# Side-chain chemistry at a minibinder interface

The target was a putative pyridoxamine 5'-phosphate oxidase domain-containing protein from a Sphingobacteriaceae bacterium.

Target sequence: MEPAITDFINDNKIATVCFITKEGKPYCINCFYLLDEENHVLMFKSSSGASHDEMVLPNANIAGTILPDSIDILKIKGIQFSGKILSKEDVDKFKLSSQYTKKYPFSLAMPGYIWGVLLERIKYTNNTLGFGNKTIWNLSDEKK

Starting 87-residue minibinder: MEDLVRRLAEAIAEGSVEALLEFAASVQEEIPDGDEFDDAYFEARFRLLDELEEIVEESEDEEEVEEARRLIRALRELAEALYRLAQ

Co-folded model of the target and the binder:
């Protein structure tokens, strides 16, 4: 993943994450996220209180956006991302709950469960590099 | 569960966010399942608070009641401190 993308993601903390409900409808949440850069996972805590066993998403597709904390109309920046919701097995394998708690201690005051998104595509817009400047990252481009 | 409640009480009694985070980290090592960890942690917190409130309401031992009130206050203050760290 390019440094410009990881720097932007790590410099900000709130994302909109959108998923498809069991009823087939889009639903979006705002969340404090953390990037596991090595595994290309964006993790967050759901305040809904539904565990992975209680909420099985038949459609695993996830989309979302990240905007900077403050918006400068002359320096538009942002991310649009897509990917797949992680299985419970992968959430545990990558130790996302431990990672999230270390970054955000307030997690211990807020009941909920840690979810993860395997990032498949990121489009980074940064118009300070020229109008319409976009950087595209795809998971498929990462060499094994 | 009784072990987790006791250990949580000990961490709360120290009164620092650091002690609570160390407790949580140790439990996460013991319970690597993230959903199970969250269930166990918040169940232990619920049981501890419930037990302390019963002591305050029913115990005739003044020292026991005073300690229970202290721990309830510490638990609330730590929850507030955790929220302040998010800002």
């Amino acid at each position: 993943m390019e440094p410009a993308i990881t720097d932007f993601i790590n410099d900000n903390k709130i994302a909109t994450v959108c998923f498809i409900t069991k009823e087939g409808k889009p639903y979006c949440i705002n969340c404090f996220y953390l990037l596991d850069e090595e595994n290309h996972v964006l993790m967050f805590k759901s305040s809904s209180g539904a565990s992975h066993d209680e909420m099985v998403l038949p459609n695993a597709n996830i989309a979302g956006t990240i905007l900077p904390d403050s918006i400068d109309i002359l320096k538009i920046k942002g991310i649009q991302f897509s990917g797949k919701i992680l299985s419970k097995e992968d959430v545990d394998k990558f130790k996302l709950s431990s990672q999230y708690t270390k970054k955000y201690p307030f997690s211990l005051a807020m009941p909920g469960y840690i979810w993860g998104v395997l990032l498949e595509r990121i489009k980074y817009t940064n118009n300070t590099l020229g109008f319409g400047n976009k950087t595209i990252w795809n998971l498929s481009d990462e060499k094994k | 569960m009784e072990d987790l409640v006791r250990r949580l009480a000990e961490a709360i009694a120290e009164g620092s966010v650091e002690a609570l985070l160390e407790f949580a980290a140790s439990v996460q090592e013991e319970i690597p399942d993230g959903d199970e960890f969250d269930d166990a942690y918040f169940e232990a917190r619920f049981r501890l608070l419930d037990e302390l409130e019963e002591i305050v309401e029913e115990s005739e031992d003044e020292e026991e009641v005073e300690e229970a009130r202290r721990l309830i206050r510490a638990l609330r203050e730590l929850a507030e401190a955790l929220y302040r760290l998010a800002q």

The site centred on a largely hydrophobic stretch of the target, from P105 to P111, with several binder side chains converging on L108. Target K45, H52, K88, D92 and Y113 formed a polar rim, and S97, S98 and T101 met binder helix 2. All structures and outcomes described here were predicted, not measured.

## The hydrophobic patch and its rim

Round 1 introduced D35K/F42H into binder helix 3, where D35 had hydrogen-bonded to target H52 and F42 had covered target L108 through P111. The prediction read as a large loss in affinity. No reliable pose emerged, and either the charge reversal or the more polar ring could have been responsible.

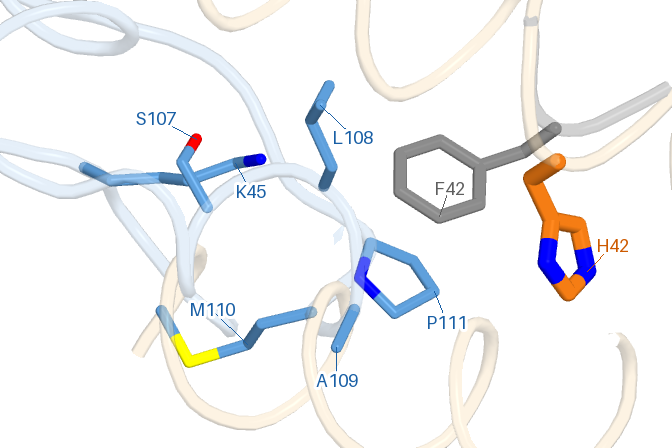
F42H overlaid on the earlier pose near target L108 to P111, with the old side chain gray, the new one orange and target residues blue. In every panel, a dashed line is a polar contact in that particular model; the discussion ignores those that don't recur across predictions.

Round 2 combined D35E/L82P, altering the partner of target H52 and a helix 4 leucine that lay against target P105, L108 and A109. When assessed, the variant was predicted to fall far below the starting design. It could not be placed with confidence. Proline may have distorted the helix, although the longer glutamate could also have contributed.

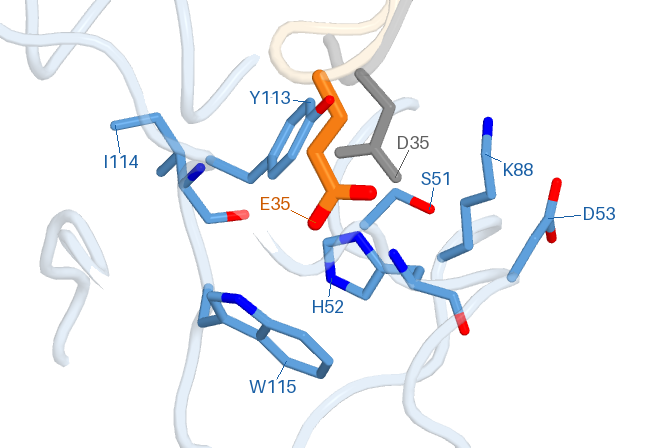
D35E overlaid on the earlier pose near target H52, K88 and Y113.

Round 3 made the single substitution L21M in helix 2, where leucine had touched target P105. This was likely an improvement in predicted binding, and the variant became the current lead. Methionine reached target K102 as well as P105, perhaps through its greater length and flexibility. Binder Y41 gained a hydrogen bond to the target L108 backbone, while binder Q28 lost one to the S97 backbone.

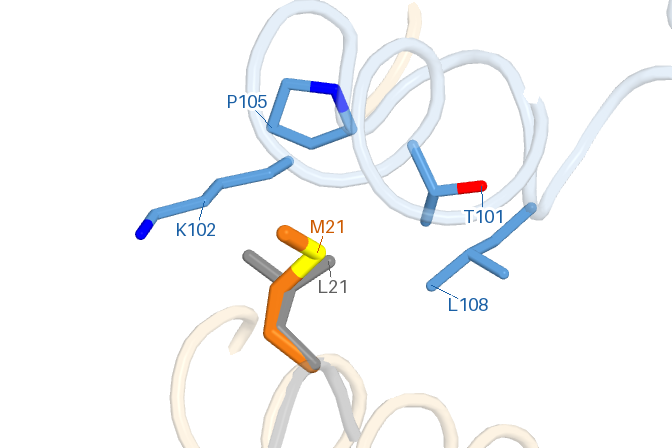
L21M beside target K102 and P105.

Round 4 tested D33N/L82D. Binder D33 had formed a salt bridge with target K88, close to the like-charged D92, and L82 had occupied the hydrophobic patch. Relative to the current lead, the pair was predicted to strongly disfavor complex formation. No dependable pose resulted. Burying a carboxylate was plausibly costly, as was giving up the salt bridge.

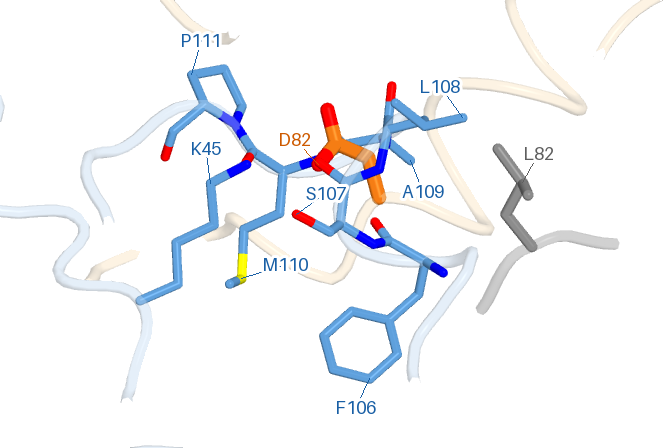
L82D overlaid on the earlier pose near target F106, L108 and A109.

In round 5, L20Q/D39K replaced a leucine touching target L108 and an aspartate hydrogen-bonded to target Y113. Their predicted effect on binding was to weaken it greatly. The complex was left uncertain, possibly because glutamine suited a nonpolar neighbor poorly or because lysine could not accept a hydrogen bond.

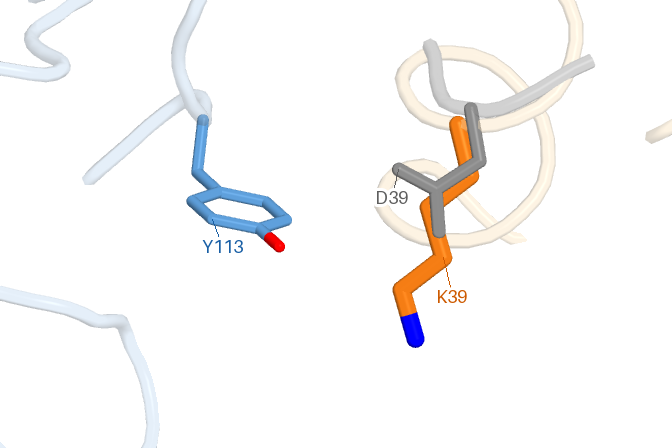
D39K beside target Y113.

Round 6 brought F37M/L82I. Binder F37 had only grazed target S97 and L108, whereas L82 had rested on P105, F106, L108 and A109. The computed result suggested a steep drop in affinity. Although both replacements were hydrophobic, no credible pose remained, so shape may have mattered at one or both positions.

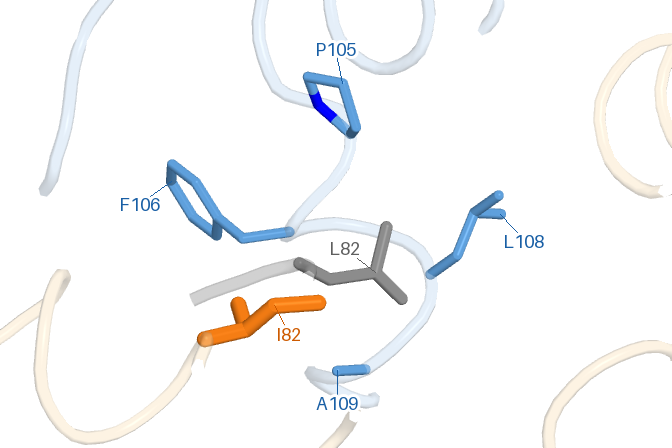
L82I overlaid on the earlier pose near target P105, F106, L108 and A109.

Round 7 examined L20Q/Q28M. Binder L20 had met target L108, while Q28 had touched target S98 and hydrogen-bonded to T101. On assessment, the modelled variant greatly underperformed the current lead, and its placement was unresolved. Methionine lacks glutamine's hydrogen-bonding amide, but L20Q, shared with round 5, was equally suspect.

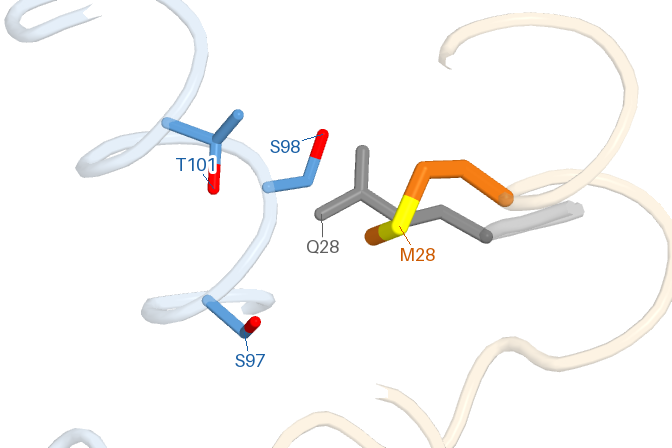
Q28M overlaid on the earlier pose near target S97, S98 and T101.

In round 8, D33Y/F42Q changed the salt-bridge partner of target K88 and the ring over target L108 through P111. This was likely a major setback for predicted binding. Without a trustworthy pose, the loss of charge could not be separated from the loss of nonpolar surface.

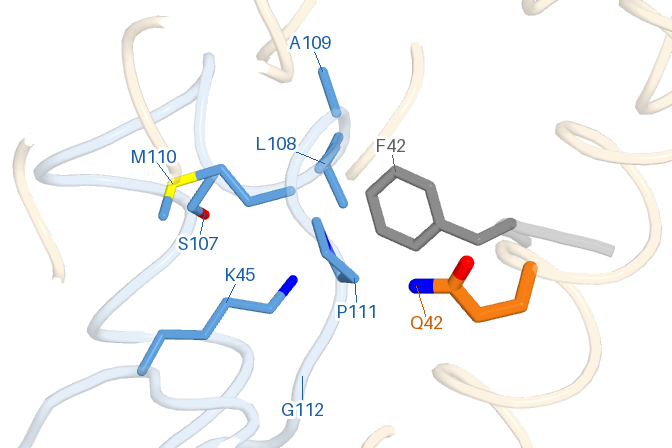
F42Q beside target L108, A109, M110 and P111.

Round 9 applied Q28L/F42Y to the partner of target T101 and to that same ring. Relative to the current lead, the modelled complex seemed far less favorable, and it had no well-defined pose. Leucine could not preserve the glutamine's hydrogen bond, and the added tyrosine hydroxyl may have fitted the patch poorly.

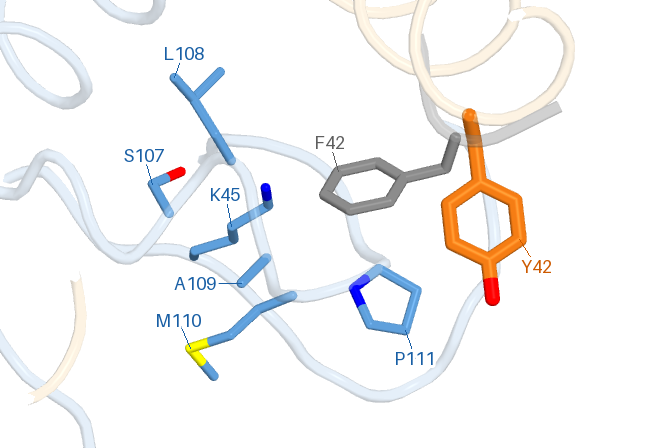
F42Y beside target K45 and L108 to P111.

## Helix 2 and neighboring contacts

Round 10 tested M21L/A24S, where binder M21 had touched target K102 and P105, and A24 had faced target L108. The expected effect was to weaken binding sharply, and no reliable pose was found. Because M21L merely restored the starting residue, suspicion fell mainly on placing a serine hydroxyl against L108.

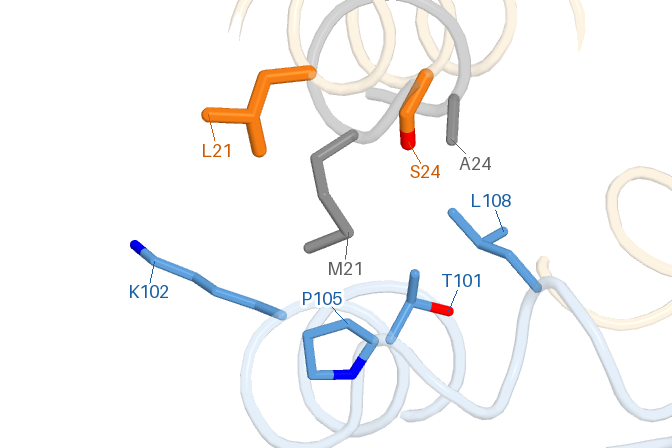
M21L/A24S overlaid on the earlier pose near target K102, P105 and L108.

Round 11 introduced A25E/L85Y. Binder A25 had made no persistent contact, and L85, near the C terminus, had leaned on target P105. The prediction read as a probable gain in affinity, and both substitutions were carried forward. Y85 still met P105 and E25 brushed target K102, although binder Y41 lost its hydrogen bond to L108. Aromatic packing on proline, attraction to the lysine, or both may have helped.

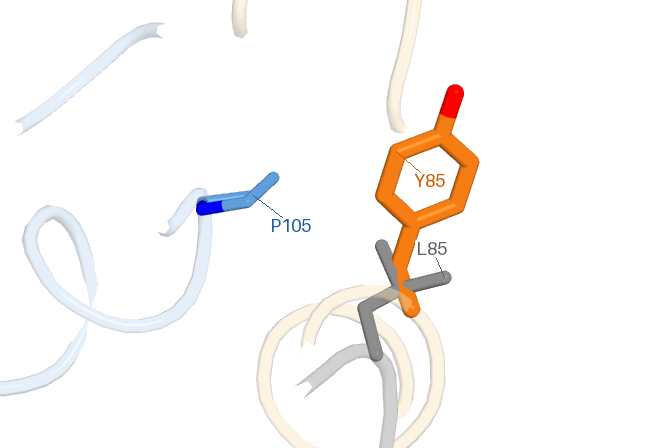
L85Y beside target P105.

## The contacts of helices 3 and 4

Round 12 combined D38S/L82M. Binder D38 had formed a salt bridge with target K45 and a hydrogen bond to the G112 backbone, while L82 had sat on the patch. Once assessed, the variant was predicted to trail the current lead by a wide margin. Its pose was indeterminate. Serine may have been too short, or methionine the wrong shape.

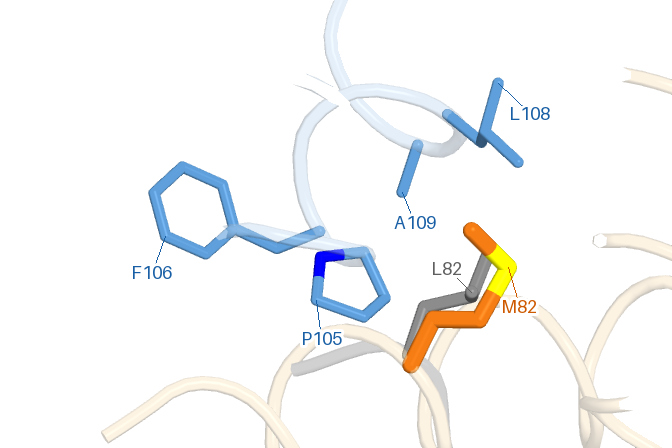
L82M overlaid on the earlier pose near target P105, L108 and A109.

Round 13 made S26E/G34S. Binder S26 had lacked a stable partner, and the G34 backbone had hydrogen-bonded to target D92. The pair was likely an improvement in computed binding and entered the current lead. S34 kept the backbone bond and added one from its hydroxyl to D92, while binder Q28 gained a hydrogen bond to target S97. These bonds offered a plausible explanation, although E26, still without a partner, could have contributed indirectly.

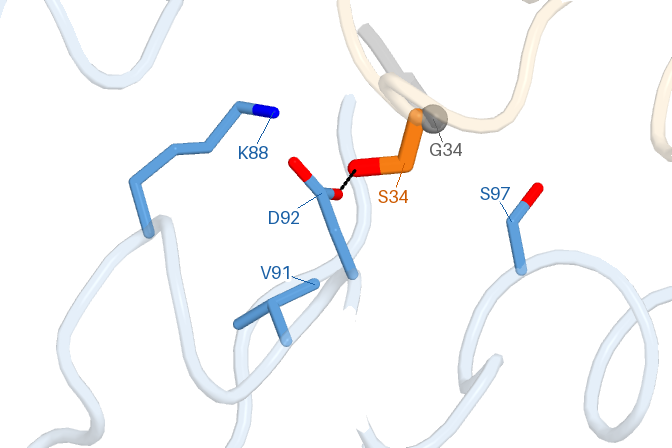
G34S beside target K88, D92 and S97.

In round 14, Y83F/Y85M replaced tyrosines that had rested on target F106 and P105, respectively. Relative to the current lead, the change seemed to strongly disfavor the predicted complex. F83 only skimmed F106, while M85 stayed on P105. Binder A86 came against F106, but binder L82 lost a backbone hydrogen bond to it, suggesting that one or both tyrosines had helped seat the end of helix 4.

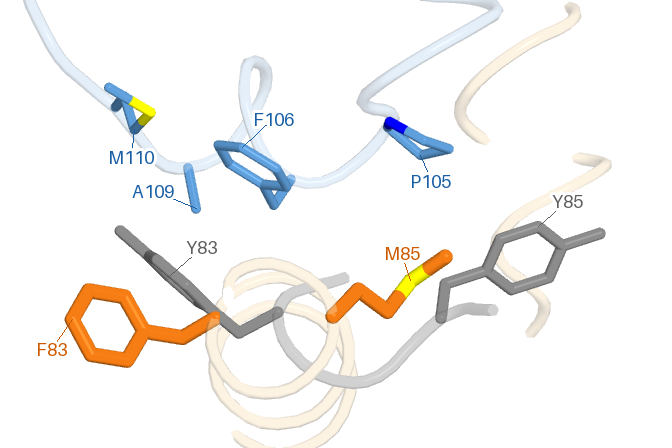
Y83F/Y85M beside target P105 and F106.

Round 15 tested F37Y/D38T. Binder F37 had lightly touched target S97 and L108, and D38 had engaged target K45, G112 and Y113. What the pair did to predicted binding was weaken it substantially. Y37 lay against L108 and hydrogen-bonded to its backbone, while T38 stayed beside G112 and Y113 without the salt bridge or hydrogen bond. The pose shifted, moving binder M21 from target P105 to F106 and parting binder Q28 from S97 and S98. The new contacts apparently did not compensate.

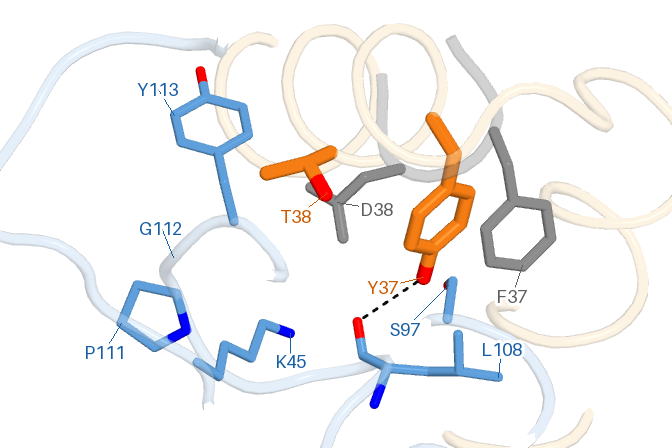
F37Y/D38T beside target K45, L108, G112 and Y113.

Round 16 introduced I12V/D38N, changing a helix 1 residue with no lasting target contact and the aspartate that bonded to target K45 and G112. The prediction pointed to a gain in affinity, and both substitutions were kept. V12 remained off the interface. N38 lost the salt bridge but retained the G112 backbone hydrogen bond and the contact with Y113. Since threonine had lost that bond, it may have mattered more than the charge, though neither substitution was tested alone. The contacts did not explain the gain itself.

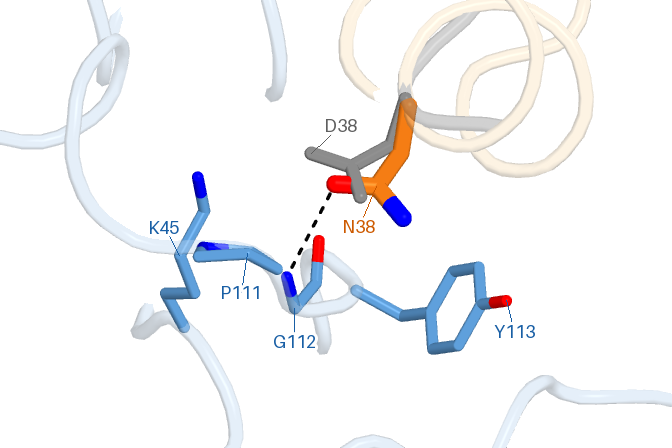
D38N beside target K45, G112 and Y113.

Round 17 paired P32D/L82M. Binder P32, in a loop, had just reached target D92, while L82 had touched target P105, L108 and A109 and shared a backbone hydrogen bond with F106. On assessment, the variant was predicted to perform far worse than the current lead. M82 still covered the patch, including F106, but the backbone bond was gone, and D32 remained marginally in contact with D92. Altered seating or repulsion between the aspartates could have explained the loss.

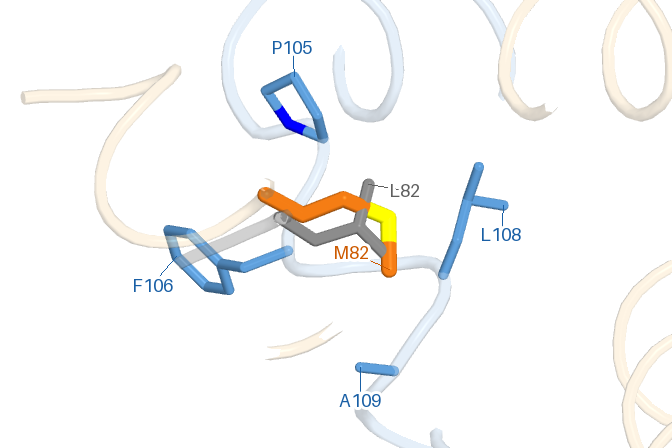
L82M beside target P105, F106, L108 and A109.

## The interface as a whole

The best design came from round 16 and carried I12V/L21M/A25E/S26E/G34S/D38N/L85Y. It was predicted to bind far better than the starting design, through a confidently modelled interface in which binder E25 formed a salt bridge with target K102.

Final sequence: MEDLVRRLAEAVAEGSVEALMEFAEEVQEEIPDSDEFNDAYFEARFRLLDELEEIVEESEDEEEVEEARRLIRALRELAEALYRYAQ

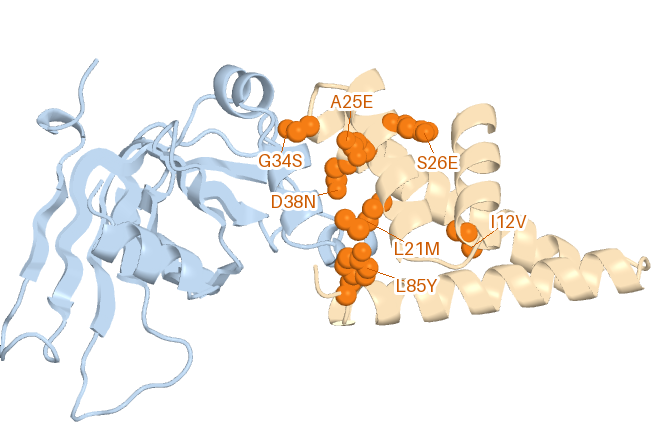
The final complex, with the target pale blue, the binder pale orange and side chains that differ from the start as orange spheres.

The predictions favored covering the target's P105 to P111 stretch with closely fitted nonpolar and aromatic binder residues: methionine at 21, alanine at 24, phenylalanine at 42, leucine at 82, and tyrosines at 41, 83 and 85. Around these, they favored acidic residues at 25 and 33, facing target K102 and K88. They also favored hydrogen bonds from binder Q28 to target S97 and T101, S34 to D92, D35 to H52, N38 to the G112 backbone, and D39 to Y113.

The predictions argued against polar replacements at binder positions 20, 24 and 42, lysine at 35 or 39, nonpolar residues at 28, serine or threonine at 38, and removing the tyrosines at 83 and 85 together. Every variant that replaced F42 or L82 fared far worse, even when the change was conservative. These cautions came from paired substitutions, so they were firmest at those two repeatedly tested positions.